Side-chain replacements in a minibinder directed at Endonuclease V

A tryptophan on a helix near the C-terminus marks the site considered here on Endonuclease V from Escherichia coli O6:H1. It lies among other aromatic side chains, bordered by arginines. The starting binder is a miniprotein of 88 residues in three helices. All structures and all gains or losses in binding are computed, and none has been checked by experiment.

Target sequence: MDLASLRAQQIELASSVIREDRLDKDPPDLIAGADVGFEQGGEVTRAAMVLLKYPSLELVEYKVARIATTMPYIPGFLSFREYPALLAAWEMLSQKPDLVFVDGHGISHPRRLGVASHFGLLVDVPTIGVAKKRLCGKFEPLSSEPGALAPLMDKGEQLAWVWRSKARCNPLFIATGHRVSVDSALAWVQRCMKGYRLPEPTRWADAVASERPAFVRYTANQP

Starting binder: MTEIERAVERLERELERLRRRGDFRRKAVERVVERARREMKRLVARANVVSPATFEHILAAEETLEDAADNAFDEADELEEAERRRRR

The predicted pose of the binder on its target:
């Protein structure tokens, strides 16, 4: 495995990321959440895709794909490990979303190609990165109050909004994935909030990917 | 719902115990969090999760537990890093 080659691929692909609003439907009819987890000591990659109606945010369907993990974890190259399972889950959806919230970084990455950007390019869909932790860049200290907001900056460039969505929780890092501006990315996330730390598409994707006991029990009881 | 909410409160108390003992390290926090996760799983398995309202309430409690765990892991990692910098 040649890391220099992978890094060159990231830089090449990053040049194709569209950082302006290019939604096919505005507002979108369907918004998805996407998340990736690893099972069996990393040998199995599991991706969840959750499809919600907008603006009701009602669950339409969810799909889970499990594949053999195709490469080891390498810092800075996680999207190469993740996207095969995301593609598999994407192909399982009976309907395609108009916008995807990906749990992970978009352009808020050292080479501007986090998993949200990488996946968005591969399937050519508008994507937003909703990340729970900083990967790169710097921001001014946020107040503890909900709503606190700061730009995430790297080399004179804004990569994301750092947003404290809920009191006493770590902030979110919201960035362009593909075909959504950074400011619009924040706005779309905010329109999908229901009073929790995470927006609803990301909340449901996280619950599915983590097999949250409440989610497992609830879906088992559906007619 | 008090049992599920108490599980979250118990996690917070156990984390505070670690802080007071000076044992707020990643591995110690991991053990406390894993116990809380197992307890939450058992409580949810016994709960009547058939209505949307009950589902949302329980899911929110699970999320609160995971947010607290995330904060605790970050805190432990920061304390260990600060200790390493002061070591020499």
């Amino acid at each position: 495995m040649d890391l220099a080659s992978l890094r060159a691929q990231q830089i090449e692909l990053a040049s194709s990321v569209i950082r302006e609003d290019r939604l096919d439907k505005d507002p979108p009819d369907l918004i998805a959440g996407a998340d990736v987890g690893f099972e069996q000591g990393g040998e199995v990659t599991r991706a969840a895709m959750v499809l919600l109606k907008y603006p009701s945010l009602e669950l339409v369907e969810y799909k889970v794909a499990r594949i053999a993990t195709t490469m080891p974890y390498i810092p800075g190259f996680l999207s190469f490990r993740e996207y095969p399972a995301l593609l598999a889950a994407w192909e399982m959806l009976s309907q395609k979303p108009d916008l995807v919230f990906v749990d992970g970084h978009g352009i808020s990455h050292p080479r501007r190609l986090g998993v949200a950007s990488h996946f968005g390019l591969l399937v050519d869909v508008p994507t937003i990165g909703v990340a729970k932790k900083r990967l790169c860049g710097k921001f001014e200290p946020l107040s503890s109050e909900p709503g606190a907001l700061a730009p995430l900056m790297d080399k004179g460039e804004q990569l994301a909004w750092v947003w404290r969505s809920k009191a006493r929780c770590n902030p979110l890092f919201i960035a362009t994935g593909h075909r959504v501006s950074v400011d619009s990315a924040l706005a779309w996330v905010q329109r999908c909030m229901k009073g929790y730390r995470l927006p609803e598409p990301t909340r449901w994707a996280d619950a599915v990917a983590s097999e949250r006991p409440a989610f497992v029990r609830y879906t088992a009881n559906q007619p | 719902m008090t049992e599920i909410e108490r599980a979250v409160e118990r996690l917070e108390r156990e984390l505070e115990r670690l802080r007071r003992r000076g044992d707020f390290r990643r591995k110690a926090v991991e053990r406390v969090v894993e116990r809380a996760r197992r307890e939450m799983k058992r409580l949810v398995a016994r709960a009547n999760v058939v209505s949307p309202a009950t589902f949302e309430h329980i899911l929110a409690a699970e999320e609160t537990l995971e947010d607290a765990a995330d904060n605790a892991f970050d805190e432990a990692d920061e304390l260990e890093e600060a200790e390493r910098r002061r070591r020499r």

Binder Phe55, in helix 3, rests against target Trp204, Ala214, Phe215 and Tyr218. The end of helix 2 and the following loop make backbone hydrogen bonds to target Arg217, while acidic residues along helix 3 pair with target Arg203, Arg197 and Lys133. Below, residues numbered above 88 are the target's, and the rest are the binder's unless stated otherwise. Each trial modifies the current lead, initially the starting binder, and only predicted improvements are carried forward.

(1) With valine 44 to leucine and asparagine 71 to glutamate in place, the target is predicted to be engaged worse than by the current lead. Leu44, in helix 2, keeps the backbone bond to Arg217 but loses valine's packing against Pro213 and Ala214. In helix 3, Glu71 merely rests on Asn170, whereas asparagine hydrogen-bonds to it and to the Arg168 backbone. Either loss could explain the result.

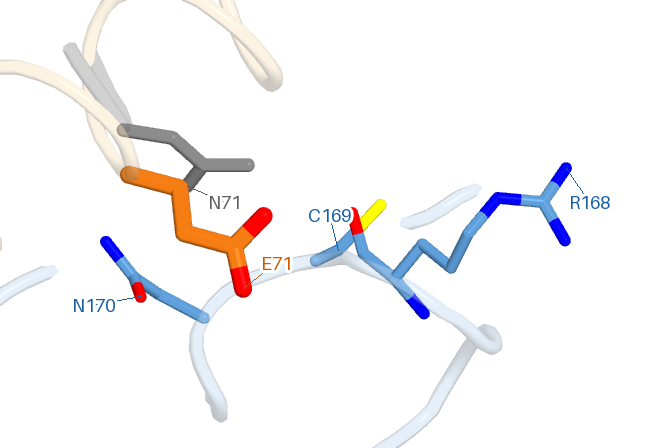
Asparagine 71 to glutamate beside target Arg168, Cys169 and Asn170, with the old side chain gray, the new one orange and target residues blue. Each close-up shows one of several predicted models, with close polar atoms joined by dashes; only those that persist from model to model count as bonds in the text.

(2) Carrying valine 44 to glutamate, alanine 45 to tryptophan, valine 50 to leucine and glutamate 56 to methionine, the binder is expected to bind less readily. Met56 trades a salt bridge with Arg203 for packing against Arg203, Trp204 and Phe215. The pose shifts, and positions 44, 45 and 47 lose their backbone bonds to Arg217, which probably outweighs the new packing.

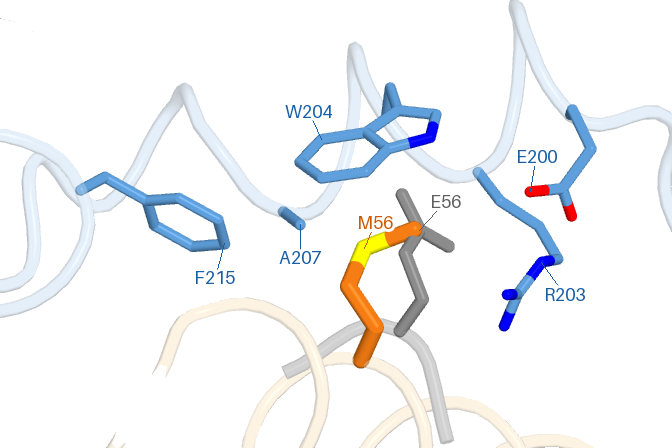
Glutamate 56 to methionine near target Arg203, Trp204 and Phe215, with the old binder overlaid on the new pose.

(3) The pair leucine 59 to alanine and aspartate 70 to glutamate roughly matches the current lead in predicted binding and is not kept. Position 59 exchanges contact with Arg212 for Phe215, and position 70 leaves Lys133 and Asn170 for a salt bridge with Arg197. This basic surface seems to offer a carboxylate alternative partners.

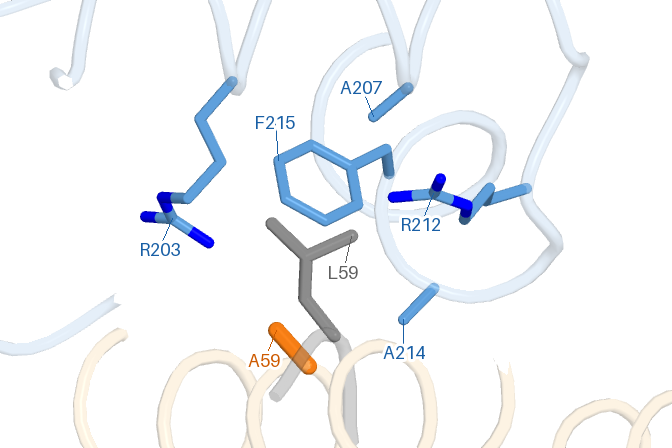
Leucine 59 to alanine among target Ala207, Arg212 and Phe215.

(4) With proline 52 to valine and leucine 59 to glutamate, modelled engagement is far worse. In the current lead, Pro52 only grazes Tyr218 and Leu59 lies against Arg212. The variant cannot be placed reliably, so contacts offer no explanation, although burying a charge at position 59 may be costly.

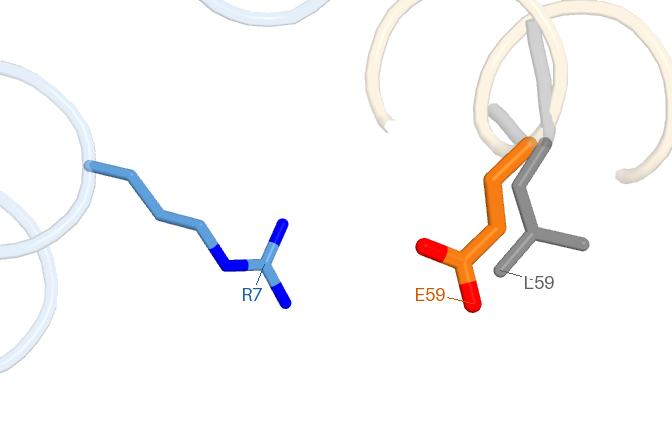
Leucine 59 to glutamate with target Arg7, the old binder superimposed on the new pose.

(5) Given phenylalanine 55 to isoleucine and aspartate 67 to tyrosine, the binder is predicted to bind less readily. Ile55 still meets Ala214, Phe215 and Tyr218 but no longer reaches Trp204. Tyr67 lies against Cys169, Arg197 and Leu198 without aspartate's salt bridge to Arg197. Both the missing phenyl ring and the missing charge are plausible causes.

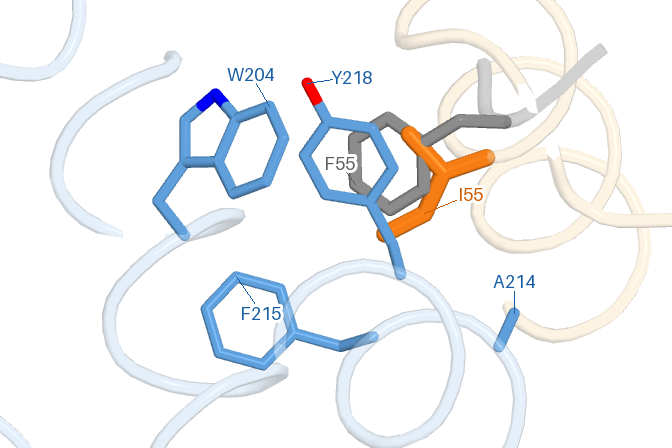
Phenylalanine 55 to isoleucine among target Trp204, Ala214, Phe215 and Tyr218.

(6) The combination of glutamate 56 to methionine and glutamate 66 to isoleucine is computed to underperform the current lead. Met56 gives up the Arg203 salt bridge and finds no stable partner, while position 66 only brushes Arg212 in either form. Val44 and Ala45 also lose their bonds to Arg217, suggesting a disturbance that spreads to helix 2.

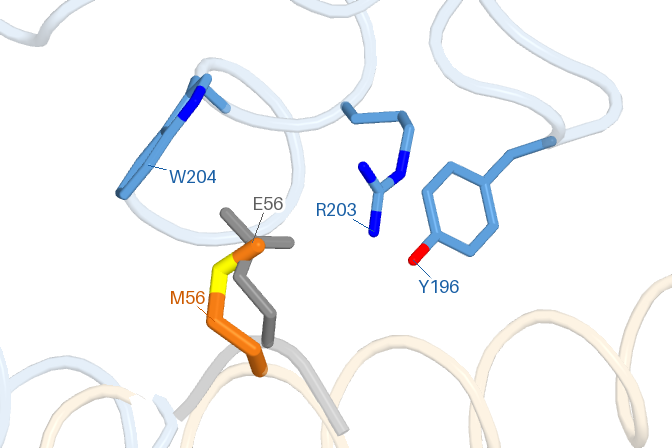
Glutamate 56 to methionine near target Tyr196, Arg203 and Trp204.

(7) With phenylalanine 55 to threonine and glutamate 63 to aspartate in place, predicted engagement is worse. Asp63 keeps the salt bridge to Arg203 and adds one to Arg212, but the small, polar Thr55 loses Trp204 and Phe215. The extra ion pair apparently cannot compensate for poorer coverage of the aromatic patch.

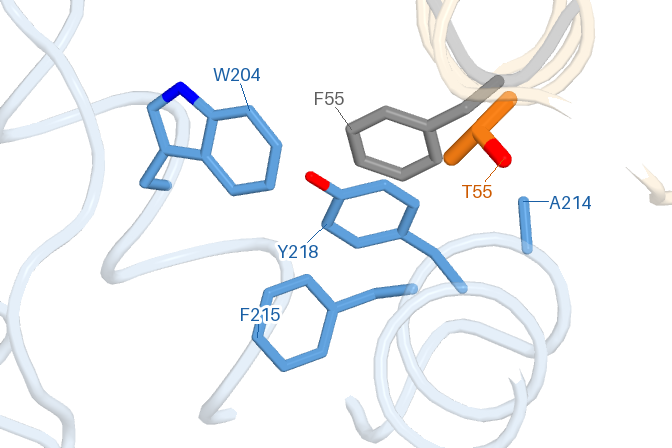
Phenylalanine 55 to threonine among target Trp204, Ala214, Phe215 and Tyr218.

(8) Carrying valine 49 to isoleucine and valine 50 to threonine, the binder is expected to bind more readily and becomes the current lead. In the loop, Ile49 preserves the packing against Arg217 and Tyr218 and the backbone bond to Asn221, while Thr50 makes no lasting contact. Elsewhere, Asp67 gains packing against Arg197. Isoleucine may fill its niche better, or threonine may suit an exposed position, but the contacts do not decide the matter.

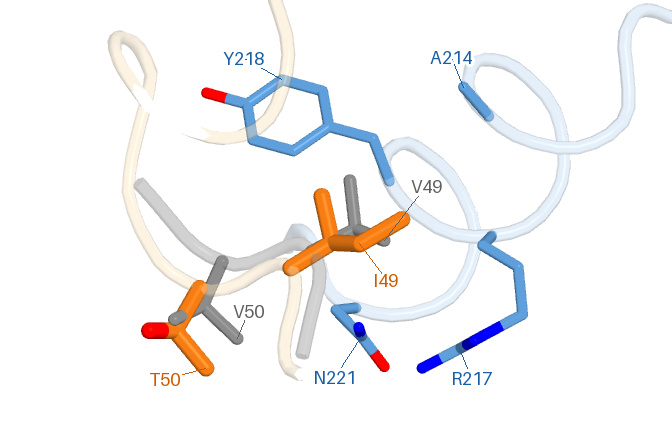
Valine 49 to isoleucine and valine 50 to threonine beside target Arg217, Tyr218 and Asn221.

(9) The set alanine 47 to glutamate, isoleucine 49 to serine, alanine 60 to leucine and aspartate 70 to isoleucine falls far below the current lead in predicted binding. No dependable pose emerges, so the cause is uncertain. Serine lacks the bulk that Ile49 lays against Arg217 and Tyr218, and isoleucine cannot reproduce the salt bridges from Asp70 to Lys133 and Arg197.

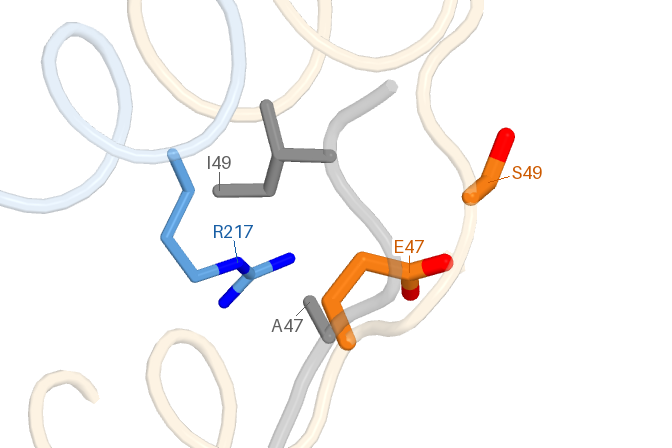
Isoleucine 49 to serine and alanine 47 to glutamate with target Arg217, the old binder overlaid on the new pose.

(10) With glutamate 12 to aspartate and valine 44 to glutamate, the target is predicted to be engaged less well. Position 12, in helix 1, has no stable target contact in either form. Glu44 retains the bond to Arg217 but leaves Pro213 and Ala214, and Ala45 loses its own bond to Arg217. A carboxylate facing nonpolar residues is the likelier cause.

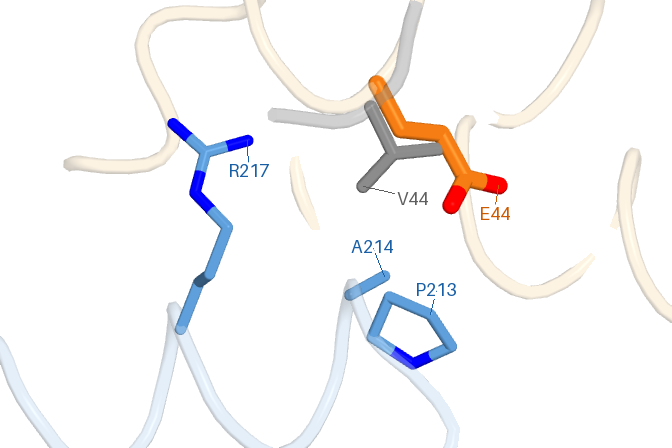
Valine 44 to glutamate beside target Pro213, Ala214 and Arg217.

(11) Bearing glutamate 56 to leucine and asparagine 71 to tyrosine, the binder is modelled as binding less readily. Leu56 meets Trp204 and removes a repulsion with Glu200, but forfeits the Arg203 salt bridge. Tyr71 replaces hydrogen bonds with packing against Arg168 and Cys169. Val44 also slips off Pro213 and Ala214, which may contribute.

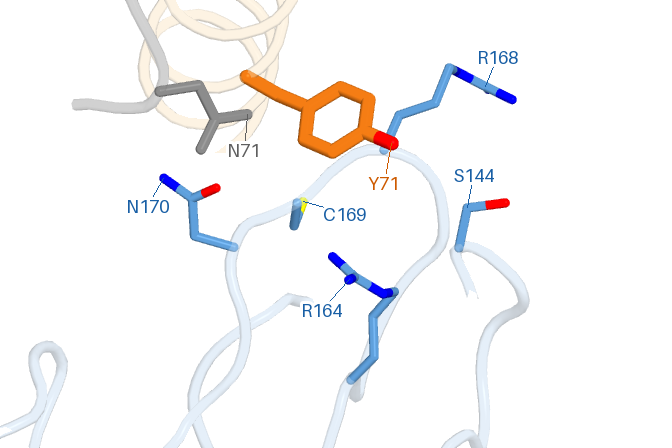
Asparagine 71 to tyrosine near target Arg168, Cys169 and Asn170.

(12) The pair glutamate 30 to arginine and asparagine 71 to tyrosine is predicted to outperform the current lead, and both replacements are kept. Tyr71 now spreads across Arg168, Cys169 and Asn170, while Arg30, in helix 2, has no steady partner on the target. A broad ring plausibly suits this target loop, though the contrast with trial 11 shows that the accompanying replacement matters.

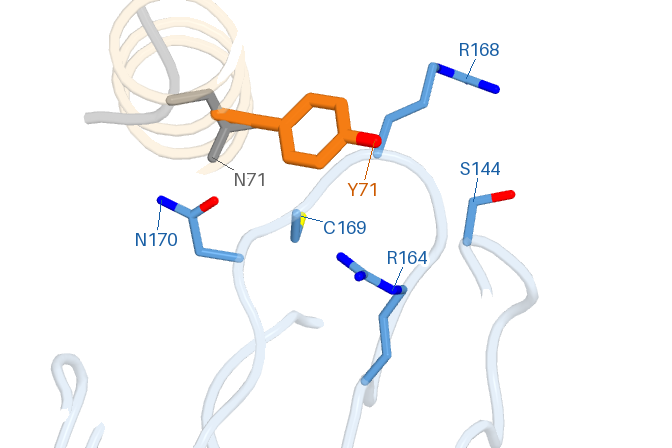
Asparagine 71 to tyrosine with target Ser144, Arg164 and Arg168 to Asn170.

(13) With proline 52 to methionine, glutamate 56 to leucine, isoleucine 58 to threonine and alanine 82 to arginine in place, computed engagement is better, and all four are retained. Met52 reaches both Trp204 and Tyr218, where proline only skims the latter. Position 56 touches Trp204 before and after, position 58 stays on Ala214, and position 82 remains out of contact. Thr50 gains packing against Asn221 and a backbone bond to Gln222. Flexible methionine covering the aromatic patch is an attractive explanation, but its effect is not isolated.

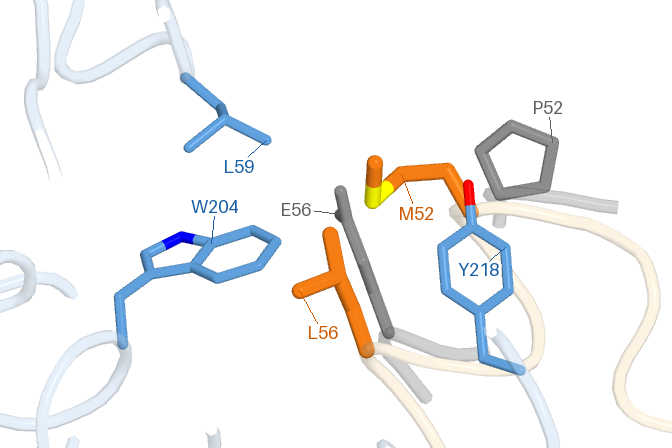
Proline 52 to methionine and glutamate 56 to leucine beside target Trp204 and Tyr218.

(14) Carrying threonine 50 to isoleucine, serine 51 to valine, threonine 58 to methionine and tyrosine 71 to leucine, the binder is expected to bind far less readily. Its placement is too uncertain for new contacts to be read. Making the loop more hydrophobic near Asn221 and Gln222 while removing the ring from Arg168 to Asn170 may unsettle both ends of the interface.

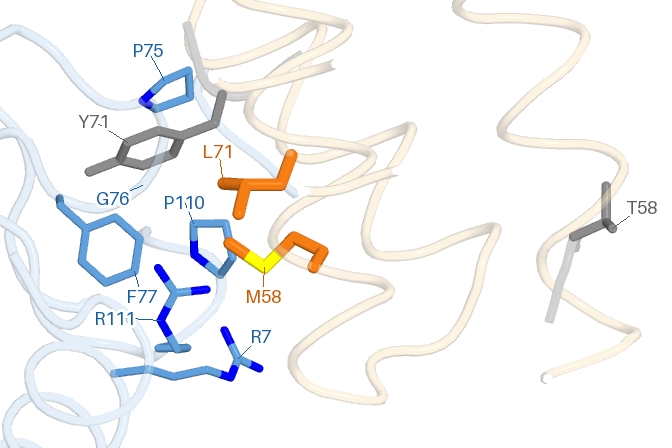
Tyrosine 71 to leucine and threonine 58 to methionine with the target's Arg7, Phe77 and Arg111, the old binder superimposed on the new pose.

(15) The pair aspartate 74 to threonine and arginine 88 to glutamine slightly outperforms the current lead in prediction and is adopted. Thr74 maintains the hydrogen bond to Asn170 without a charge, and the terminal residue stays free of the target. Asp70 gains a backbone bond to Asn170 and Glu63 no longer sits close to the like-charged Asp206, although Leu56 leaves Trp204. These indirect changes may account for the small gain.

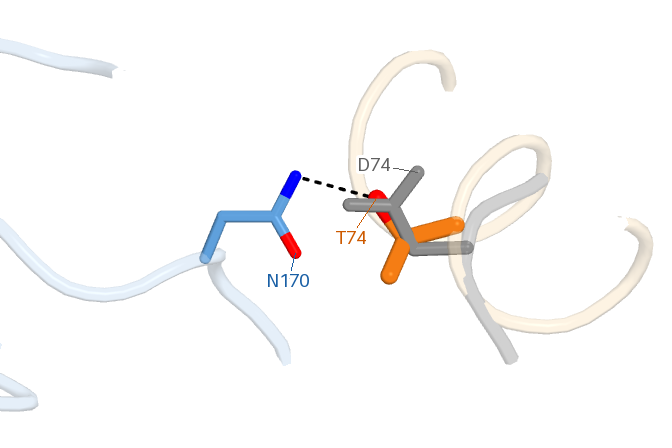
Aspartate 74 to threonine beside target Asn170.

(16) With threonine 2 to serine and arginine 25 to threonine, the target is predicted to be engaged about as well as by the current lead, which stands. Neither position, in helix 1 and the following loop respectively, holds a target contact. Thr50 loses its bond to Gln222 at little apparent cost.

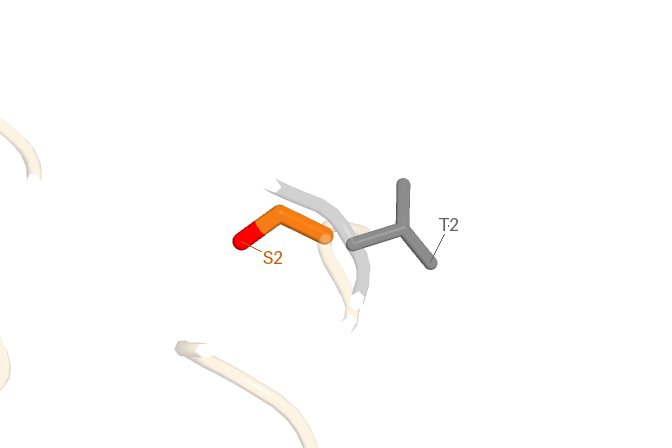
Threonine 2 to serine, with no target residue near enough to be drawn.

(17) Given valine 44 to tryptophan, alanine 45 to aspartate, threonine 50 to histidine and tyrosine 71 to glutamate, the binder is predicted to bind far less readily. The pose shifts, with Trp44 lying on Arg212 and Ala214 instead of Pro213. His50 loses Asn221 and Gln222, Ile49 loses its packing against Arg217, and Glu71 retains only Arg168. The bulky indole may displace the binder, though any of the four could contribute.

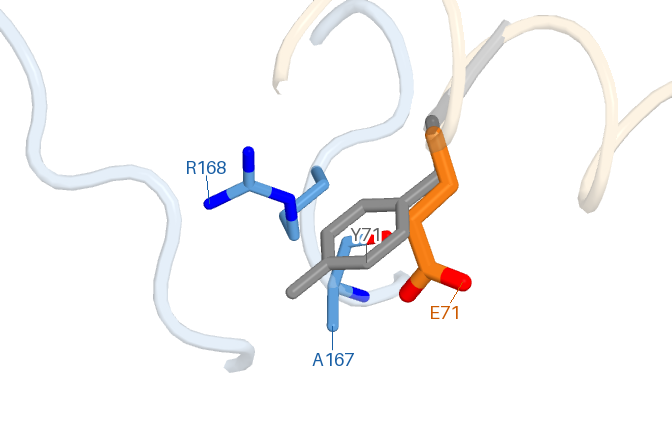
Tyrosine 71 to glutamate near target Ala167 and Arg168, with the old binder overlaid on the new pose.

The best design is that of trial 15, which accumulates the replacements of trials 8, 12, 13 and 15. Its interface is modelled with confidence, and its predicted binding is far better than that of the starting binder.

Final binder: MTEIERAVERLERELERLRRRGDFRRKAVRRVVERARREMKRLVARANITSMATFLHTLAAEETLEDAADYAFTEADELEERERRRRQ

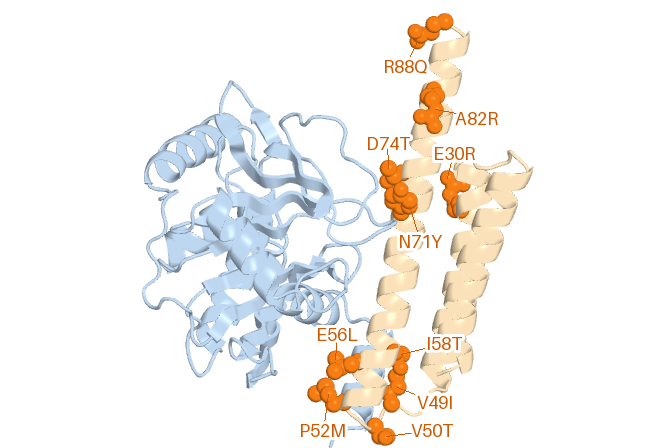
The final complex, with the target pale blue, the binder pale orange and side chains that differ from the start as orange spheres.

The predictions favor a binder that covers the target's Trp204 and Tyr218 patch with sizeable nonpolar side chains: phenylalanine at 55, methionine at 52 and isoleucine at 49. They favor a compact valine at 44 against Pro213, with the backbone at 44, 45 and 47 bonded to Arg217. Along helix 3, the preferred design pairs acids at 63 and 67 with Arg203 and Arg197, lays tyrosine 71 over Arg168 to Asn170, and offers Asn170 a hydrogen bond from position 74. Because replacements are always tested in groups, each preference is an inference. On that basis, the changes to avoid are larger or charged residues at 44, smaller ones at 55, glutamate at 71, and extensive remodelling of the loop between helices 2 and 3.